# Nanobody mutations against a Rickettsia AsnC/Lrp domain-containing protein

The target is a Rickettsia protein annotated as containing the ligand binding domain of an AsnC/Lrp transcription regulator, and the sequence used here may be a single domain of it. The site is an almost entirely helical surface that mixes hydrophobic, polar and charged side chains. The binder is a 124-residue nanobody (VHH).

Target sequence: MKKKENEQIYKTAFQGLSYIVIRFKKIDFDIILPFIKKFINLDKSCVHIYTDSFLVNIAIMIPELREKVIPFLKKTKSPYLKEIQALNH

Starting nanobody: QVQLVESGGGLVQPGGSLRLSCAASGFTDDTENTAWFRQAPGKEREGVSWLFNGFGVTTYVDSVKDRFTISRHNANNTVYLQMNMLKPEDTAIYYCAATDNDGMRFFKSGYDYWGQGTQVTVSS

Here is the predicted structure of the unmutated complex.
């Protein structure tokens, strides 16, 4: 019960952050960076999926952060890494 | 089984309007994400507009922002793309795409279901 609630909280938090990125096309990367590093290192596949989706949305919506995000997309083994890298052209 | 059927394409003059429809059937719930993509002659298929139903979020590429509006009509399970102030560069085959996967997906590789497309031609 508490384990499933925690996964839902992580899902909701990252999807909400993705909404903010899509709507406002801005985010303070220095503020979110510790959270990205924490969640990338958790041994939970659902957390990796939501973290990857959020990073992909940053890379799409905020071009000036794209190069900062790419190393994390490599760590998550993002299925969208090639498509993100193609956006630099 | 999931089916997407586009309609509403045609020939219009520059400055004209069209409304595209994407009728969806076979989904098990109404939380799916829907997008419009287009493919101009000699170009790759590119995203145009996205509707992320779970959050009620819509977004657009900059070239169509303020001219195109994506909307969903739940009573008939249809997604619309209202296209106003059409330009010759909007000429393309327009495809409806959908996915029931979580997340806000922008790339064509994130969409599982596709219509056959409807032609939009903007010419004087």
């Amino acid at each position: 019960m508490k384990k499933k609630e925690n996964e839902q909280i992580y899902k909701t938090a990252f999807q909400g952050l993705s909404y903010i990125v899509i709507r406002f096309k801005k985010i303070d990367f220095d503020i979110i960076l510790p959270f990205i590093k924490k969640f990338i290192n958790l041994d939970k596949s659902c957390v990796h999926i939501y973290t990857d989706s959020f990073l992909v949305n940053i890379a799409i919506m905020i071009p000036e952060l794209r190069e900062k995000v790419i190393p994390f997309l490599k760590k998550t083994k993002s299925p969208y890494l090639k498509e993100i890298q193609a956006l630099n052209h | 089984q999931v089916q997407l059927v586009e309609s509403g394409g045609g020939l219009v003059q520059p400055g004209g309007s069209l409304r595209l429809s994407c009728a969806a059937s076979g989904f098990t719930d109404d939380t799916e994400n829907t997008a419009w993509f287009r493919q101009a002659p000699g170009k790759e298929r590119e995203g145009v507009s996205w509707l992320f139903n779970g959050f009620g979020v819509t977004t657009y590429v900059d070239s169509v922002k303020d001219r195109f509006t994506i909307s969903r009509h739940n009573a008939n399970n249809t997604v619309y793309l209202q296209m106003n102030m059409l330009k010759p560069e909007d000429t393309a085959i327009y495809y409806c795409a959908a996915t029931d996967n979580d997340g806000m997906r922008f790339f064509k590789s994130g969409y599982d279901y596709w219509g056959q497309g409807t032609q939009v031609t903007v010419s004087s």

Residues are numbered sequentially along each chain, not by an antibody scheme. All structures and effects on binding reported here come from computation rather than experiment. Each design is compared with the parent, meaning the best design up to that point, and every mutation is in the nanobody.

In the starting model, the nanobody's CDR2 residues F55, V57 and T59 rest against target Q15, Y19 and I22, respectively. Its CDR3 supplies the hydrophobic M104, F106 and F107, along with polar links from D102 to target K11, R105 to target Y80 and S109 to target E83.

## F55L

F55L, in CDR2, is predicted to bind worse than the parent. The phenylalanine lies against target Q15, whereas the leucine design cannot be placed on the target with confidence. Leucine is still hydrophobic, but it is smaller and has no flat face, so the ring may provide a fit that an aliphatic side chain cannot.

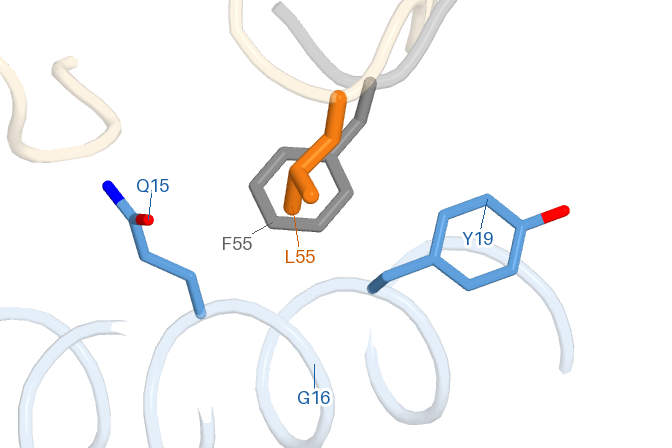
F55L beside target Q15, G16 and Y19, with the old side chain in gray, the new one in orange and target residues in blue. These views use one predicted model apiece and draw its polar contacts as dashes; the text follows the consensus of the predictions, so the two can differ.

## F107Y

With F107Y in CDR3, the nanobody is predicted to bind worse. The original ring sits among target I60, Y80, E83 and I84, and the mutant gives no reliable model of the complex. Tyrosine adds only a hydroxyl, which may be too long or too polar for these largely hydrophobic surroundings.

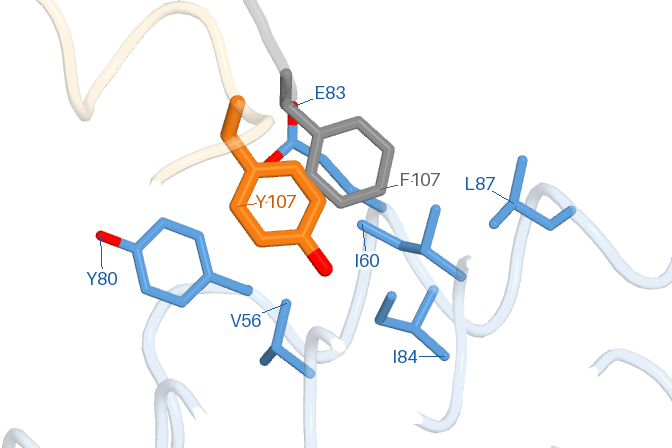
F107Y among target V56, I60, Y80, E83, I84 and L87.

## F106L

F106L is predicted to bind about as well as the parent and is not kept. This CDR3 phenylalanine contacts target I22, N57, I60 and M61, a mostly aliphatic patch that could plausibly accept leucine. The mutant's placement is uncertain, however, so it is unknown whether leucine makes the same contacts.

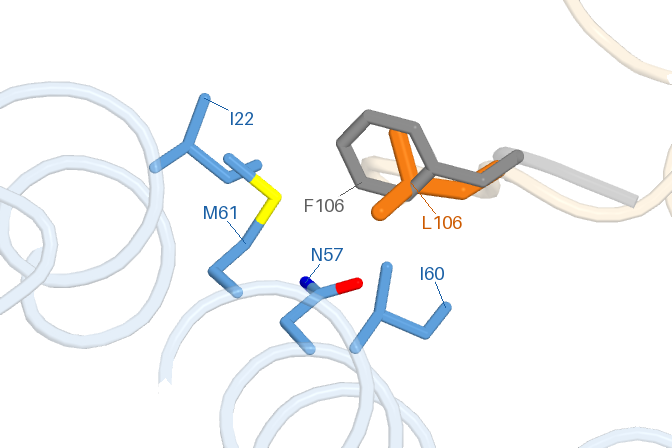
F106L with target I22, N57, I60 and M61.

## D102N

The CDR3 mutation D102N is predicted to bind worse. Aspartate forms a salt bridge with target K11, and no trustworthy arrangement emerges for asparagine. The amide is about the same size as the carboxylate, so it probably gives up the charge pairing without offering any extra surface in return.

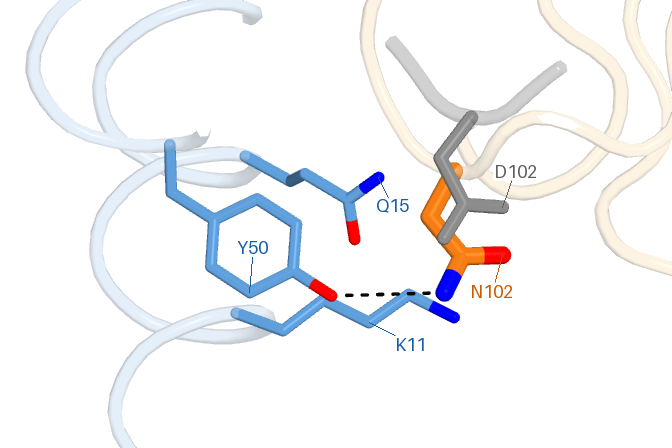
D102N near target K11, Q15 and Y50.

## T59L

T59L, in CDR2, is also predicted to bind worse. Threonine touches target I22, and the leucine design has no dependable bound model. A larger hydrophobic residue might seem a natural partner for isoleucine, and the known contacts do not explain the result, although room here may be limited.

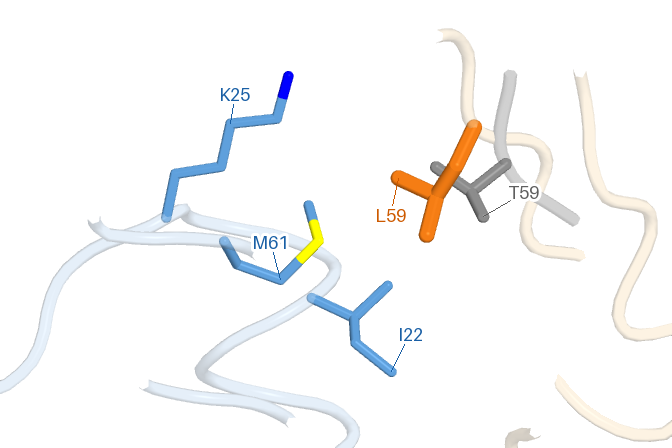
T59L alongside target I22, K25 and M61.

## F106Y

The F106Y design is predicted to bind worse than the parent. Its position on the target is poorly defined, unlike the seating of phenylalanine against target I22, N57, I60 and M61. Since leucine is roughly neutral here, this patch may tolerate a different nonpolar shape more readily than an added hydroxyl.

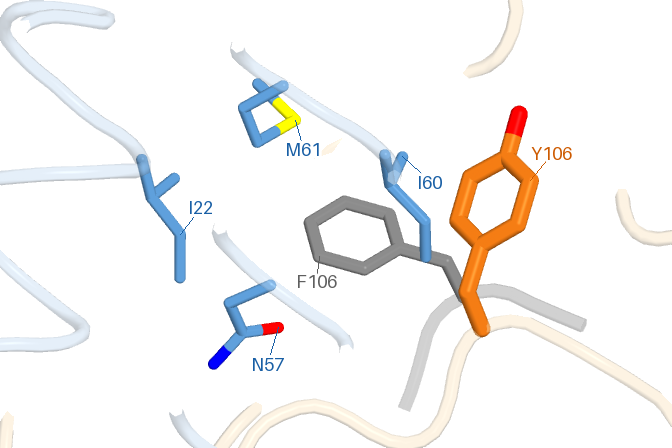
F106Y next to target I22, N57, I60 and M61.

## R105G

Carrying R105G in CDR3, the nanobody is predicted to bind worse. Arginine makes a hydrogen bond to target Y80, and the glycine design yields no convincing complex. Glycine removes the side chain and also makes the backbone more flexible in the middle of the loop's hydrophobic stretch, so either effect could contribute.

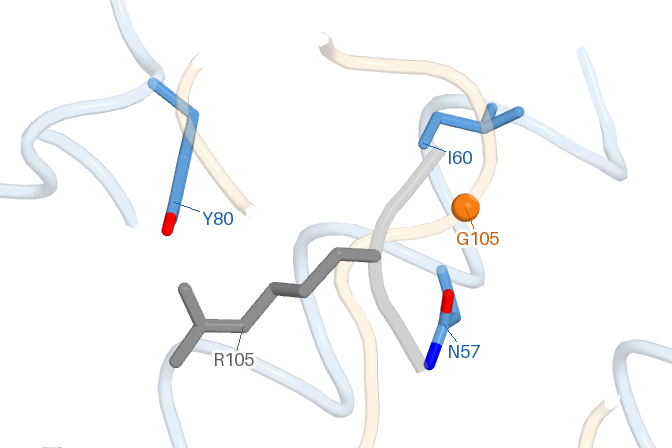
R105G with target N57, I60 and Y80.

## F107N

F107N is predicted to bind worse. A small polar amide replaces the ring that contacts target I60, Y80, E83 and I84, and the resulting binding geometry is uncertain. Asparagine would probably leave the two target isoleucines poorly covered, consistent with a preference for a large nonpolar group.

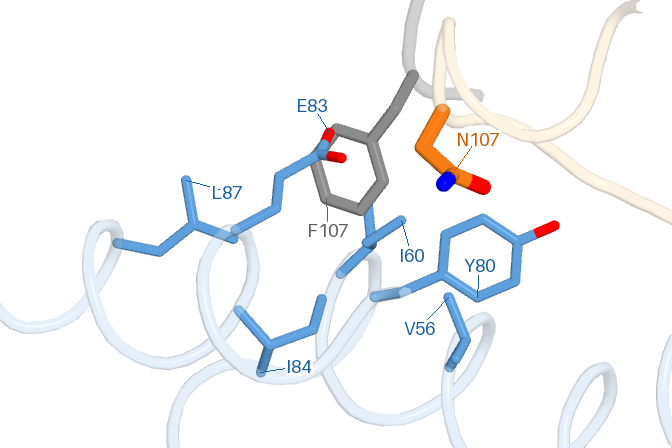
F107N surrounded by target V56, I60, Y80, E83, I84 and L87.

## D102E

The D102E design is predicted to bind worse. Glutamate keeps the charge that lets aspartate pair with target K11 and extends it by one methylene, but the complex cannot be modelled reliably. Negative charge alone therefore seems insufficient, and the shape and reach of the side chain probably matter.

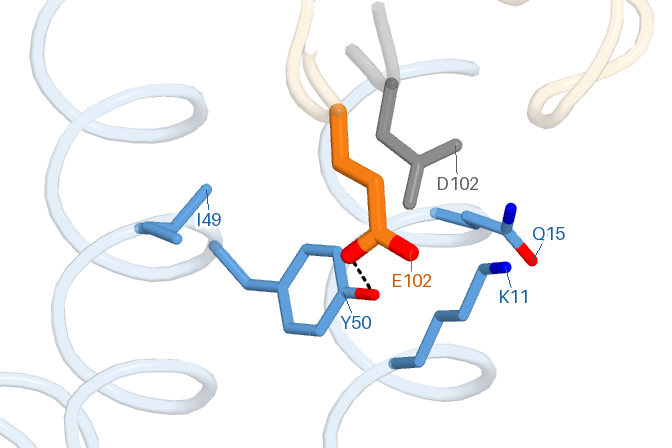
D102E beside target K11, Q15, I49 and Y50.

## V57L

V57L, in CDR2, is predicted to bind far better and becomes the new parent. Valine reaches only target Y19, while leucine keeps that contact and extends to target I22 and R23. Nanobody M104 also gains a contact with target Q15.

The target's Y19, I22 and R23 lie on one face of a helix, where a ring, a branched side chain and the aliphatic stem of arginine can offer a continuous nonpolar surface. The longer leucine appears to cover surface that valine leaves unused.

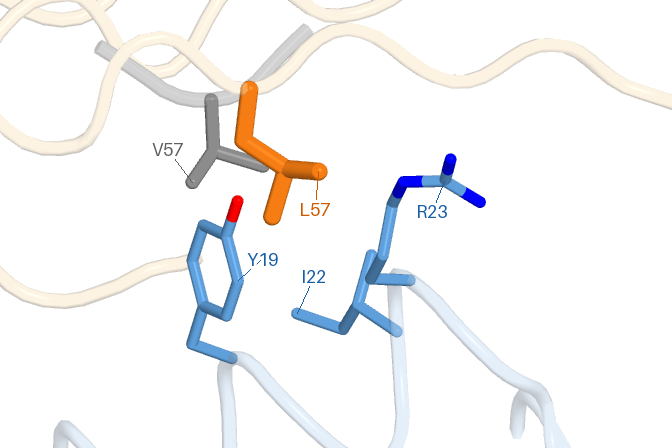
V57L against target Y19, I22 and R23.

## F107L

Added to the V57L parent, F107L is predicted to bind far worse. Leucine touches the same target residues as phenylalanine: I60, Y80, E83 and I84. Elsewhere, nanobody F106 gains a contact with target N57, and nanobody D102 loses a hydrogen bond that it makes to target Q15 in this parent.

These changes do not clearly account for so large an effect. Leucine may fill the space less completely than a ring, even though its neighbours are the same.

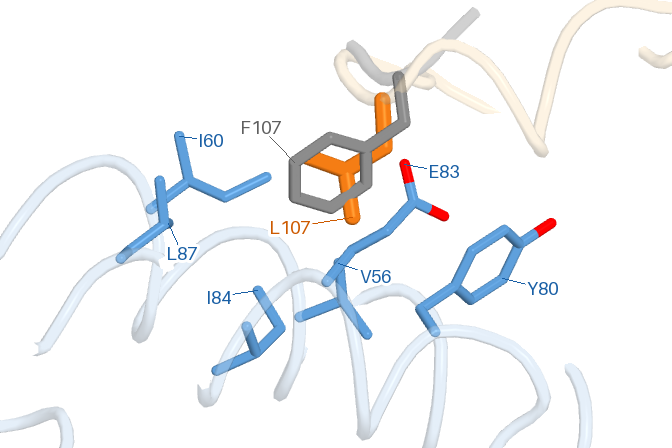
F107L among target V56, I60, Y80, E83, I84 and L87.

## F107Y on the V57L background

In this background, F107Y is predicted to bind far worse than the parent. Once again, the phenylalanine's contacts with target I60, Y80, E83 and I84 give way to an unreliable model. Together with the asparagine and leucine designs, this suggests that the pocket favors both the size of a phenyl ring and its lack of polar groups.

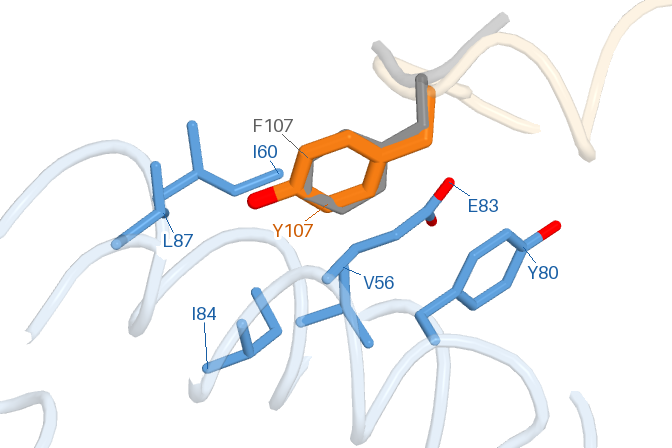
F107Y with target V56, I60, Y80, E83, I84 and L87.

## F52L

F52L, in CDR2, is predicted to bind far worse. The phenylalanine only grazes target I22, yet the leucine design cannot be confidently positioned. So slight a contact does not explain the outcome. One possibility is that the ring supports the nanobody's own binding loops.

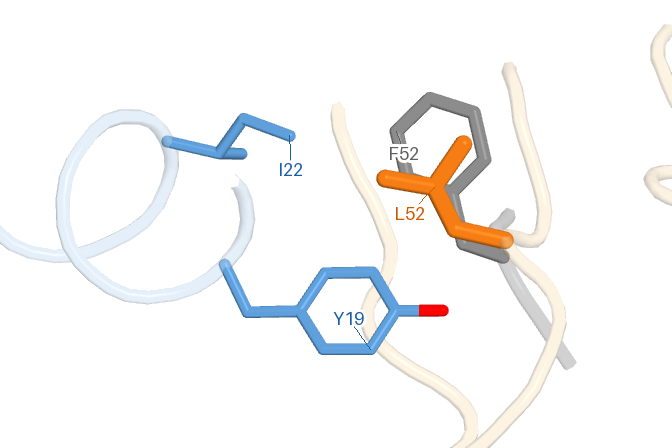
F52L near target Y19 and I22.

## M104Q

With M104Q in CDR3, the nanobody is predicted to bind far worse. Methionine lies along target Q15, S18, Y19 and I22, and glutamine retains only I22. Nanobody D102 gains a packing contact with target K11 but loses its hydrogen bond to target Q15. The two side chains are similar in length, so the likely problem is a polar amide where a flexible nonpolar group fitted the helix.

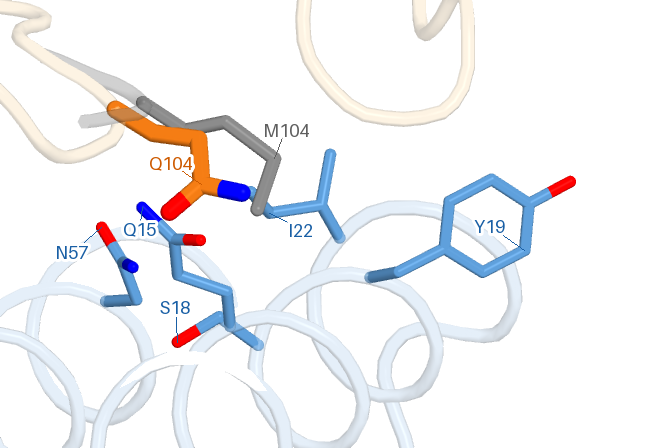
M104Q with target Q15, S18, Y19, I22 and N57.

## M104W

M104W is predicted to bind worse, though by less than M104Q. Tryptophan keeps methionine's contacts with target S18, Y19 and I22, and trades packing against target Q15 for a hydrogen bond to that residue's backbone. The bond between nanobody D102 and target Q15 is again lost. Preserving hydrophobic coverage may limit the cost, but the bulky, rigid indole seems to fit less well than methionine.

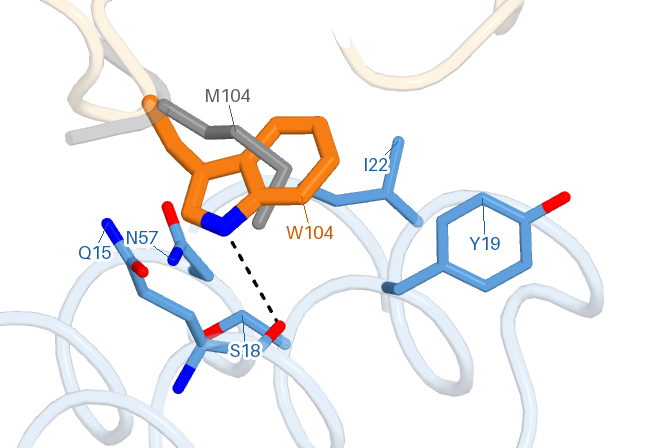
M104W beside target Q15, S18, Y19, I22 and N57.

## F55I

The F55I design is predicted to bind far worse. In the current parent, phenylalanine contacts both Q15 and Y19 of the target, and isoleucine keeps only Y19. Nanobody D102 also loses its hydrogen bond to target Q15, and nanobody M104 loses contact with target Y19. As with leucine, an aliphatic residue seems unable to replace the ring, and here the disturbance extends to CDR3.

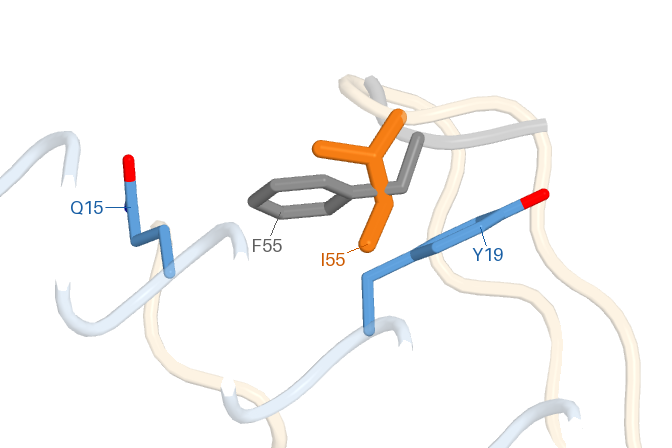
F55I next to target Q15 and Y19.

## D102Y

D102Y is predicted to bind better and is carried forward, making V57L+D102Y the parent. Aspartate's salt bridge to target K11 and hydrogen bond to target Q15 are replaced by tyrosine packing against target K11, Q15, I49, Y50 and S53. Nanobody F55 now reaches target G16, and the backbone of nanobody M104 forms a hydrogen bond with target N57. Contacts are lost between nanobody L57 and target R23, and between nanobody M104 and target Q15.

The salt bridge thus appears dispensable when enough packing replaces it. Exposed charge pairs compete with water and often contribute little, whereas the ring covers a wider area of the target. Asparagine and glutamate, tested in the starting design, offer no comparable surface.

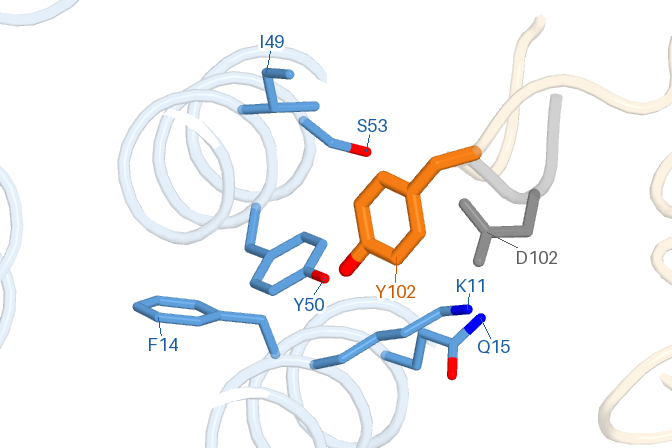
D102Y with target K11, F14, Q15, I49, Y50 and S53, with the old binder laid onto the new pose.

## F55W

On the V57L+D102Y parent, F55W is predicted to bind better and is kept. Tryptophan contacts target Q15, G16 and Y19, just as phenylalanine does, so no new partner explains the gain. Glycine has no side chain and leaves a flat patch on the helix, which the broader indole may cover more fully. That reading also fits the poorer predictions for leucine and isoleucine.

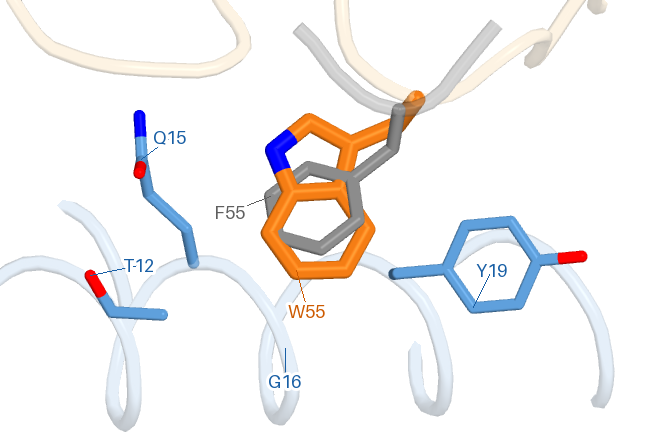
F55W alongside target T12, Q15, G16 and Y19.

## Final design

The best design overall is F55W+V57L+D102Y, which is predicted to bind far better than the starting nanobody and has a confidently modelled interface.

Final sequence: QVQLVESGGGLVQPGGSLRLSCAASGFTDDTENTAWFRQAPGKEREGVSWLFNGWGLTTYVDSVKDRFTISRHNANNTVYLQMNMLKPEDTAIYYCAATDNYGMRFFKSGYDYWGQGTQVTVSS

In this model, nanobody L57 again touches target R23. Nanobody Y102 makes a hydrogen bond to the backbone of target K11 and lies against target K11, Q15, Y50 and S53.

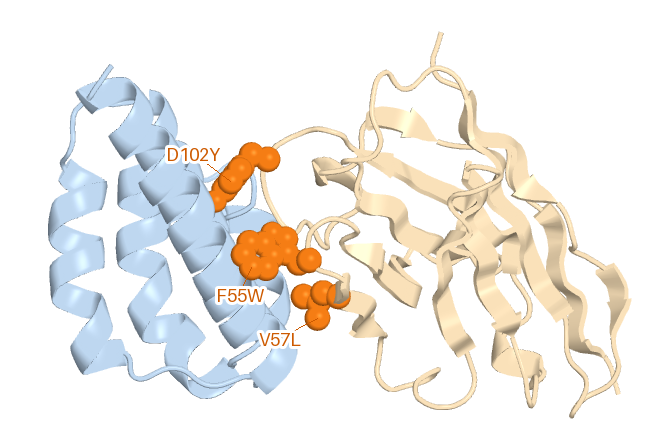
The whole final complex, with the target in pale blue, the binder in pale orange and the side chains that differ from the start as orange spheres.

## What the target wants from a binder

The predictions favor broad, closely fitted nonpolar contact along the target helix running through K11 to R23. In the nanobody, this means a large aromatic at position 55 over target Q15, G16 and Y19, and leucine at 57 across target Y19, I22 and R23. They also favor tyrosine at 102, bridging target K11 and Q15 to Y50 and S53, and flexible methionine at 104 against target S18, Y19 and I22.

On the adjoining surface, phenylalanine at nanobody position 107 is preferred to every alternative tried in the pocket of target I60, Y80, E83 and I84. Position 106 appears to need a nonpolar residue against target I22, I60 and M61, with leucine an uncertain substitute for phenylalanine. The predictions also support keeping nanobody F52, T59 and R105, though each is tested with only one replacement. The hydrogen bond from nanobody S109 to target E83 appears in both the starting and final models but is untested.

The changes to avoid, according to these predictions, are aliphatic replacements for the rings at nanobody positions 52, 55 and 107, polar groups at 104, 106 and 107, and asparagine or glutamate at 102. Added bulk is favored at 55, 57 and 102, where there seems to be target surface left to cover, and disfavored at 59 and 104.